# Fitting a minibinder to a LysR family regulator

A tryptophan juts from a helix of the target, a LysR family transcriptional regulator from Pseudomonadota, with a tyrosine and an arginine a turn away. An 84-residue minibinder lays two helices across this site and a neighboring patch of serines and glycines. All structures and binding effects described here come from a prediction model, not from laboratory tests.

Target sequence: MGPGKADLLEAIAETGSISAAARQTGMSYRRAWLLMDAMNRSFEQPLVDTATGGKGGGGARITDFGKEVLRRNRSMESLAAETIESQAAEFLKLISKVS

Starting binder: SPVEEAEEAPDEFFELAEPQAAKDPAGFRRGMLLQFKAFDAYEELGKPLSEEDAAEIYDLFSGFLDEEAIEALRKALRKLMQPQ

Here is the predicted structure of the unmutated complex.
Amino acid sequence: MGPGKADLLEAIAETGSISAAARQTGMSYRRAWLLMDAMNRSFEQPLVDTATGGKGGGGARITDFGKEVLRRNRSMESLAAETIESQAAEFLKLISKVS
Amino acid sequence: SPVEEAEEAPDEFFELAEPQAAKDPAGFRRGMLLQFKAFDAYEELGKPLSEEDAAEIYDLFSGFLDEEAIEALRKALRKLMQPQ
């Protein structure tokens, strides 16, 4: 799952509305809706449930499966960032000797 | 967003319809897909929406949306039916 899809999924979880999530992530409603629909078809279970409504009556709700997908995606992002930071710190030790 | 337009640009229809999607989730999904396909044909190919296709979209949504949302839909479909 790319960062844009994860951001949209998180925005839907926060707002309970595809319309509000689209505004929050800076995309058109059409793009947000189509991305949500594509995600729901691509995974074993729907990530967003539109049948029971959302937080604040907005018509969309992140599912428990969607929360787990988002959690795993953010965890992978964090691990990648930590690895890069560690390698950068080691690399910087090699260049600090010039004066 | 203080740098962007203050008001949202999305179609009034989407704001009114989305909270009612739970009334008929399958109908809502099909209606949205047909409407976006019509929008793509209009924008990318310059092809106006036919009366027959507009009626199909209208019929899908009229089964569960309230009057305000249906009026917004009618306005949106009429715009897609106009020559560019």

Each mutant is built from, and compared with, the working design, meaning the best binder so far. Edits always refer to binder residues.

## The serine patch and the aromatic face

The first mutant combines Glu15→Leu and Glu18→Ala in helix 1 with Leu33→Tyr in helix 2. Versus the working design, it is predicted to be the weaker binder. Glu15 forms a salt bridge with target Arg23, while Glu18 hydrogen-bonds to target Ser17, Ser19 and the nearby backbone. Their nonpolar replacements can do neither: Leu15 rests against target Gly57, and Ala18 only grazes it. The new tyrosine keeps the contact with target Trp33 and adds Leu34, and the pose shifts. The lost polar bonds are a plausible cause, though no edit is isolated.

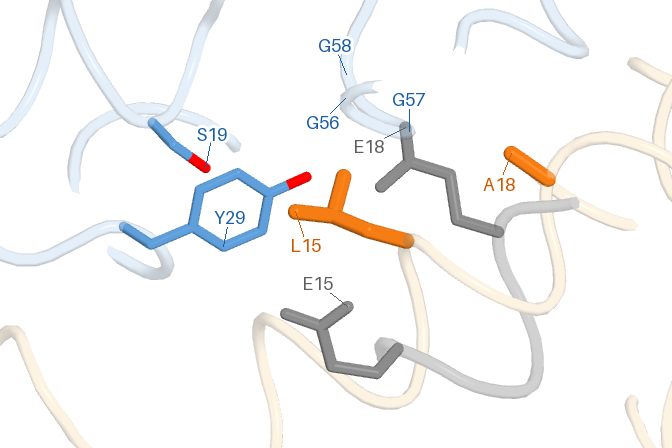
Glu18→Ala and Glu15→Leu near target Ser19, Tyr29 and Gly57, with the old binder laid onto the new pose, old side chains gray, new ones orange and target residues blue. Here and below, any dashes link polar atoms that lie close in one sampled model; the text follows the consensus of the predictions, so the two can differ.

Pro25→Ala, in helix 2, behaves in the model as a severely compromised binder. Pro25 touches target Ala51, whereas the mutant cannot be placed reliably on the target. That is a small contact for so large an effect, so proline's rigid ring may matter more for setting the start of the helix.

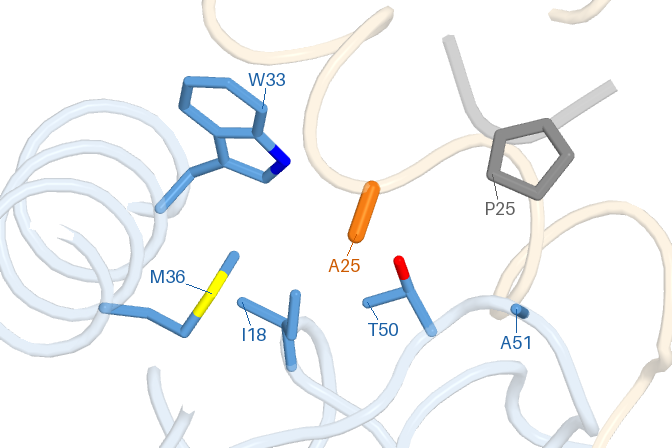
Pro25→Ala laid onto the earlier pose, near target Thr50 and Ala51.

In this binder, Phe14→Trp in helix 1 leaves predicted binding essentially unaltered. Both rings lie against target Tyr29, which seems to accommodate the larger one without rewarding it. Elsewhere, binder Phe28 settles against target Trp33 and Pro25 leaves target Ala51. The edit is not kept.

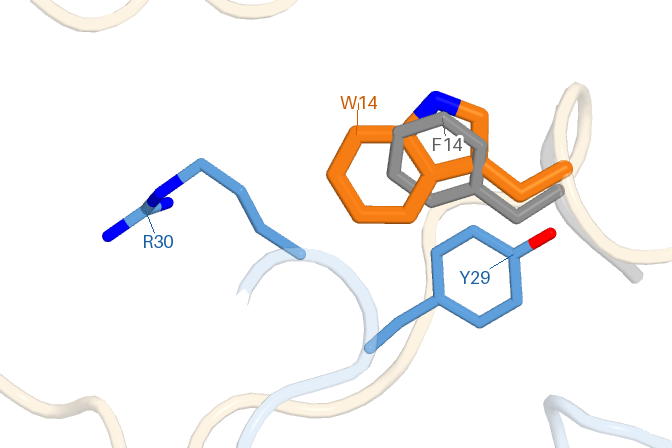
Phe14→Trp beside target Tyr29 and Arg30.

If the binder acquires Glu8→Lys in helix 1 with Phe28→Val and Met32→Lys in helix 2, the complex is expected to be far less stable. Glu8 has no steady contact, Phe28 brushes target Tyr29 and Trp33, and Met32 nestles against both. No dependable binding mode emerges for the mutant. Burying a lysine's charge between those rings could be costly, but the other edits may contribute.

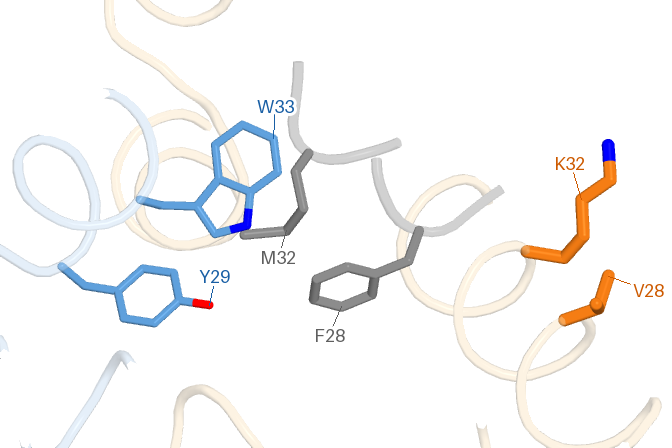
Met32→Lys and Phe28→Val laid onto the earlier pose, by target Tyr29 and Trp33.

## Along the binder's first helix

For Glu15→Asp, we'd expect binding to be stronger than the working design's. Aspartate keeps the salt bridge to target Arg23 and takes over the hydrogen bond to the target Ser19 side chain from binder Glu18. One methylene shorter, it appears to hold its charge where both partners can reach it, with less flexibility to lose on binding. This mutant becomes the working design.

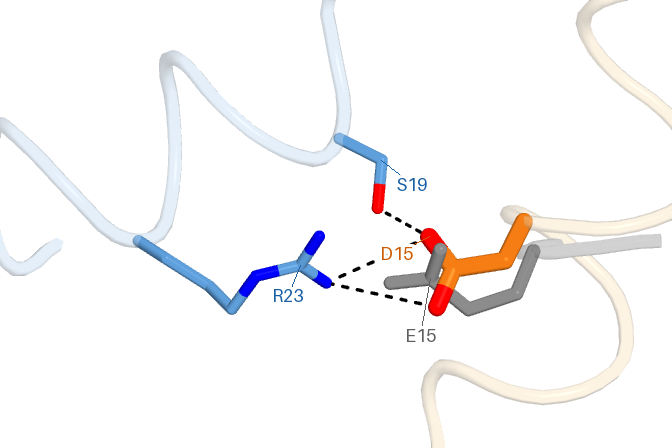
Glu15→Asp with target Ser19 and Arg23.

Against this new working design, Ala21→Leu is predicted to be the weaker binder. Ala21 only skims target Thr50, while leucine presses against both Thr50 and Gly59. Extra contact need not help: the larger side chain may crowd this edge of the site.

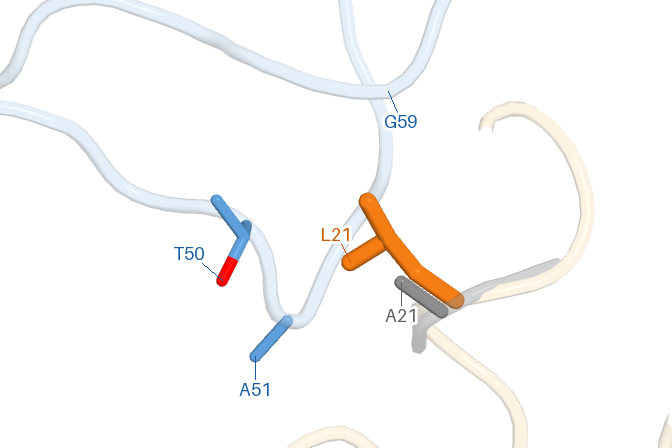
Ala21→Leu near target Thr50, Ala51 and Gly59.

The mutant with Phe14→Leu, Ala22→Met and, in helix 2, Phe39→Leu is modelled as a badly compromised binder. The original residues meet target Tyr29, Ala51 and Arg30, respectively, and the mutant's placement is too uncertain to assign new contacts. Two flat rings disappear while a small side chain grows, and any of these changes could be responsible.

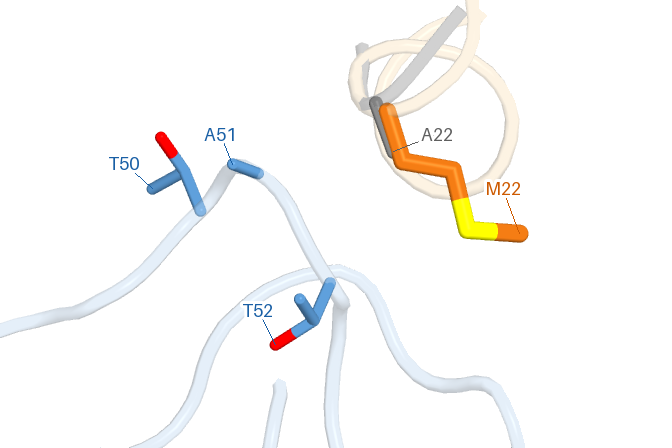
Ala22→Met near target Thr50, Ala51 and Thr52.

On its own, Phe14→Leu reduces predicted binding, though less drastically. Leucine still reaches target Tyr29, but binder Glu18 no longer sits snugly against target Ser17. Since tryptophan is tolerated here, a flat ring probably suits the tyrosine better than a branched aliphatic group does.

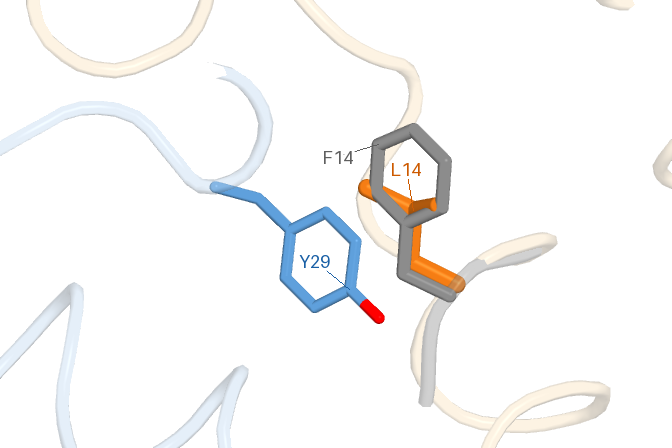
Phe14→Leu against target Tyr29.

With Ala22→Gly, the modelled complex is about as stable as before. Alanine's methyl group touches target Ala51, whereas glycine only skirts Thr50 and Ala51. Binder Pro25 also loses its contact with Ala51, suggesting that this corner contributes little. The edit is not adopted here.

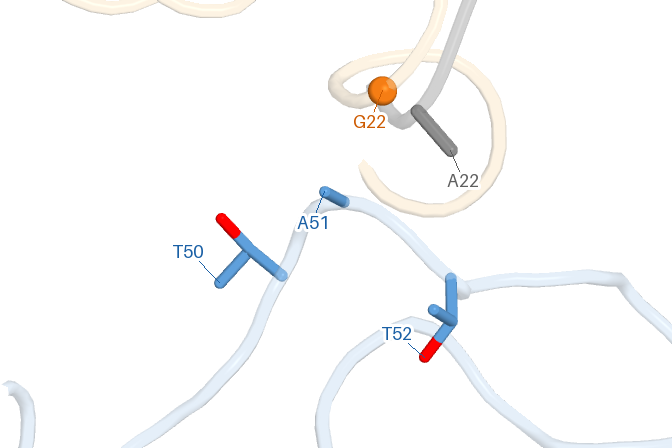
Ala22→Gly beside target Thr50, Ala51 and Thr52.

For Phe14→His and Pro19→Ala, joined by Asp40→Glu in helix 2, we'd expect binding on par with the working design's. Histidine keeps a ring against target Tyr29, and binder position 19 remains at the fringe of the target's glycine loop. Glu40 gives up aspartate's salt bridge and just brushes target Arg30, while binder Glu18 gains a hydrogen bond to target Ser17. Gains and losses may cancel, and the edits are not kept.

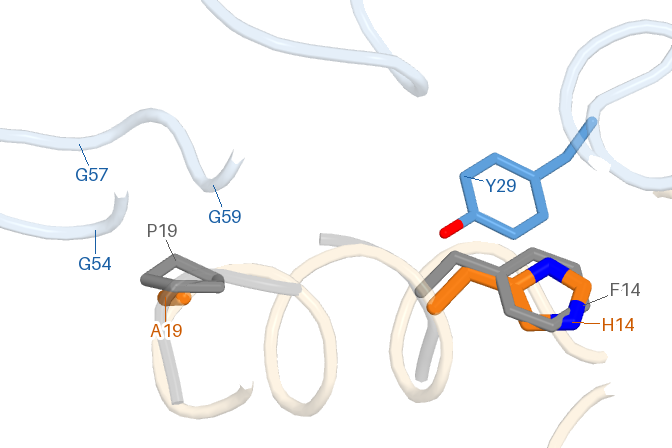
Pro19→Ala and Phe14→His near target Tyr29, Gly57 and Gly59.

## Around the target's arginines and tryptophan

Versus the working design, Asp15→Phe in helix 1 is predicted to be a far weaker binder. Aspartate engages target Ser19 and Arg23, but the phenylalanine mutant finds no trustworthy position on the target. A bulky, uncharged ring can replace neither polar bond, which suggests that this spot wants a carboxylate.

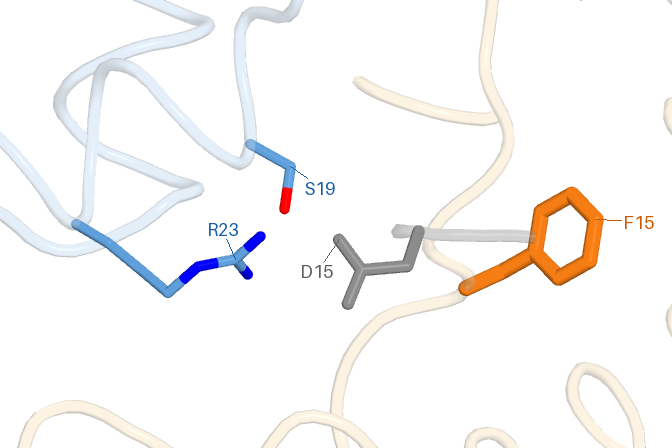
Asp15→Phe laid onto the earlier pose, by target Ser19 and Arg23.

Phe28→Gln, in helix 2, behaves in the prediction as a heavily compromised binder. In the working design Phe28 leans on target Trp33; with glutamine, the binding mode is unresolved. A polar amide is a poor substitute for a hydrophobic ring, which may also help hold the binder's own helices together.

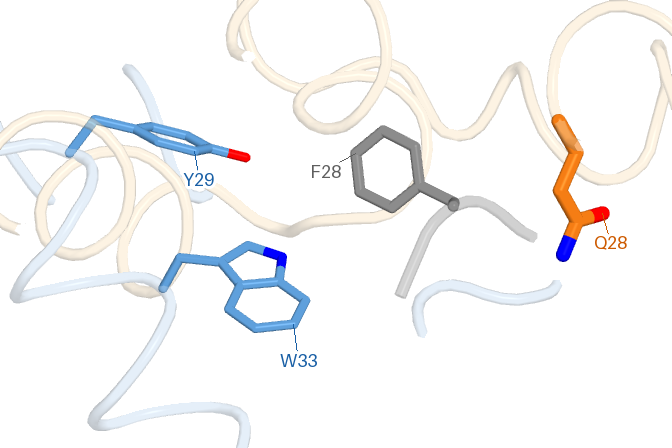
Phe28→Gln laid onto the earlier pose, near target Tyr29 and Trp33.

Combining Ala22→Thr in helix 1 with Leu33→Tyr and Phe36→Ile in helix 2 sharply reduces predicted binding. Ala22 meets target Ala51, Leu33 meets target Trp33, and Phe36 spans target Tyr29, Arg30, Trp33 and Leu34. The model cannot place the mutant with any assurance. Losing the broad Phe36 ring is a likely cause, although its share cannot be separated.

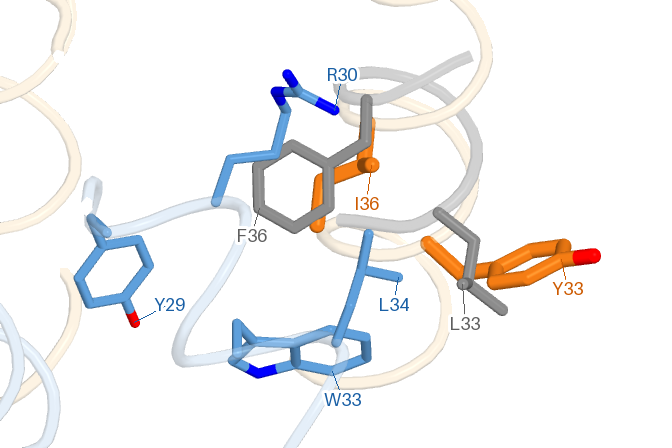
Phe36→Ile and Leu33→Tyr by target Tyr29, Arg30, Trp33 and Leu34.

If helix 2 acquires Phe28→Leu, Arg29→Tyr and Asp40→Ser, the complex is expected to be much less stable. Binder Phe28 and Arg29 both lie against target Trp33. Arg29 also pairs with target Asp37, despite the like charge of target Arg41 nearby, and Asp40 pairs with target Arg30. The mutant has no reliable docked position, perhaps because it gives up charge pairing and the Phe28 ring together.

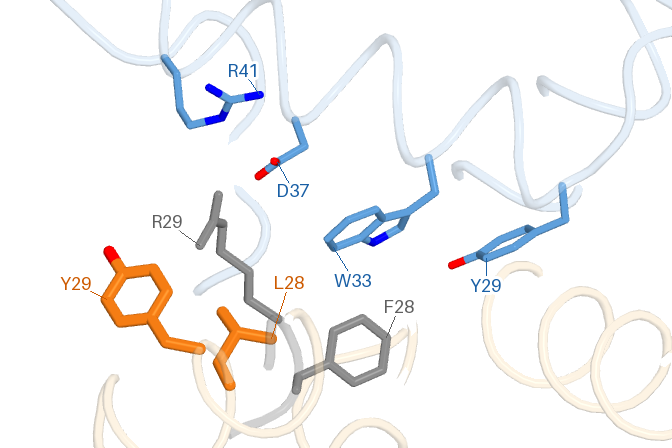
Arg29→Tyr and Phe28→Leu laid onto the earlier pose, near target Tyr29, Trp33, Asp37 and Arg41.

## The periphery and the central contacts

For Asp59→Ser, in helix 3, we'd expect binding on par with the working design's. Neither side chain has a lasting contact with the target, so removing the charge plausibly matters little. The edit is not carried forward.

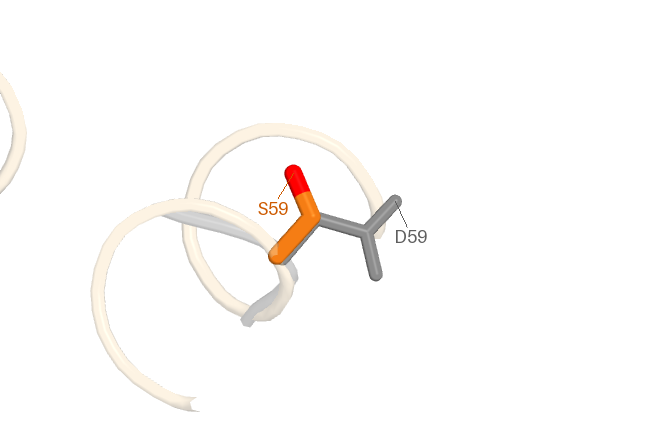
Asp59→Ser, with no target residue close enough to be drawn.

Versus the working design, the mutant with Phe14→Met in helix 1 plus Phe36→Val and Asp40→Glu in helix 2 is predicted to bind far more weakly. Methionine still touches target Tyr29, but Val36 reaches only target Leu34, abandoning Tyr29, Arg30 and Trp33. Glu40 loses the salt bridge to target Arg30. Because Asp40→Glu is tolerated in an earlier combination, suspicion falls mainly on the two missing rings.

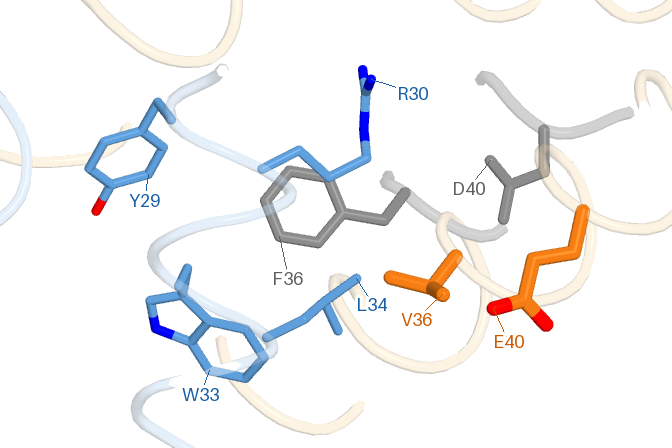
Phe36→Val and Asp40→Glu near target Tyr29, Arg30, Trp33 and Leu34.

The mutant with Pro10→Ser and Ala22→Gly in helix 1 and Lys47→Glu in a loop is modelled as a greatly improved binder. None of the new residues touches the target steadily, and of the old ones only Ala22 does, at target Ala51. Elsewhere, binder Glu7 gains a hydrogen bond to target Ser28, and Glu8 a salt bridge to target Arg23. Binder Pro25 leaves target Ala51, and binder Arg29 parts from both target Asp37 and the repelling Arg41.

Ala22→Gly alone is neutral in this same background, so the gain seems to need at least one of the other edits. Removing the proline may let the start of helix 1 settle against the target, and Glu47 may complement the site's positive charge, but neither idea is tested separately. This mutant becomes the working design.

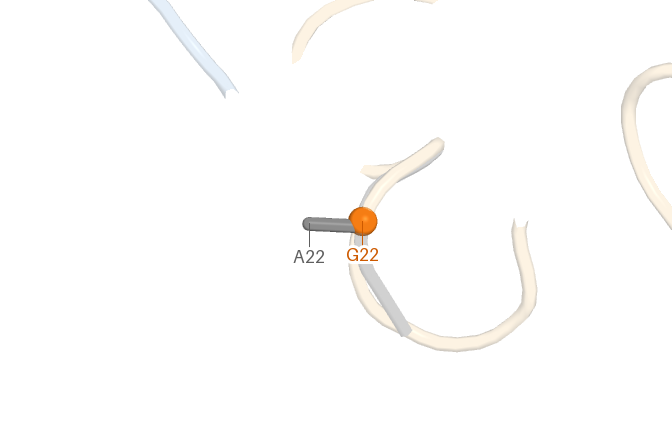
Ala22→Gly with the old binder laid onto the new pose and no target residue close enough to be drawn.

In this binder, Glu18→Asp in helix 1 reduces predicted binding. Aspartate keeps the hydrogen bonds to target Ser17 and the backbone of Ile18 and Ser19, and adds one to target Tyr29. However, it loses glutamate's close fit against target Ser17, Ile18 and Gly59. The pose shifts, binder Glu7 and Glu8 lose their partners, and binder Arg29 returns to target Asp37 and Arg41. The shorter side chain may have to pull the binder out of position to reach the same backbone. The edit is dropped.

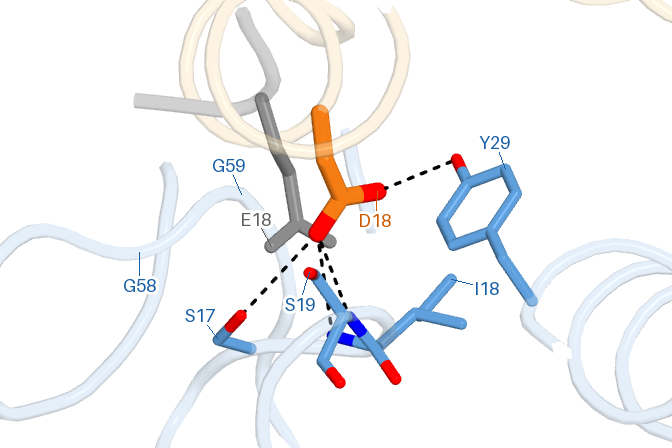
Glu18→Asp among target Ser17, Ile18, Ser19, Tyr29 and Gly59.

## What this target wants

The best design overall carries Pro10→Ser, Glu15→Asp, Ala22→Gly and Lys47→Glu. It is predicted to bind far better than the starting binder, through a confidently modelled interface.

Final binder: SPVEEAEEASDEFFDLAEPQAGKDPAGFRRGMLLQFKAFDAYEELGEPLSEEDAAEIYDLFSGFLDEEAIEALRKALRKLMQPQ

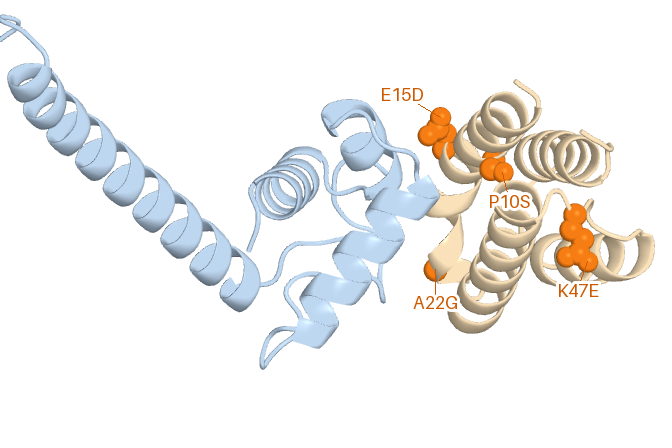
The final complex, with the target pale blue, the binder pale orange and side chains that differ from the start as orange spheres.

On helix 1, the predictions favor acidic side chains of the right length: a short aspartate at 15 for target Ser19 and Arg23, and a longer glutamate at 18 for target Ser17 and the adjoining backbone. Binder Glu7 and Asp11 extend the interface to target Ser28, and Glu8 also engages target Arg23. Position 14 does best with an aromatic ring against target Tyr29.

On helix 2, they favor a largely hydrophobic cover for target Tyr29 and Trp33, made of binder Met32, Leu33, Phe36 and the stem of Arg29, with Phe39 and Asp40 meeting target Arg30. Evidence for these positions comes only from combined edits. Single edits support keeping binder Pro25 and Phe28, perhaps for structural reasons, since neither is a steady contact in the final complex.

The predictions argue against nonpolar replacements for the acids at binder positions 15 and 18, extra bulk at 21, aliphatic side chains at 14 and, less certainly, shrinking Phe36. They also favor exploring positions outside the interface, since the large gain here comes from edited residues that end up making no steady contact with the target.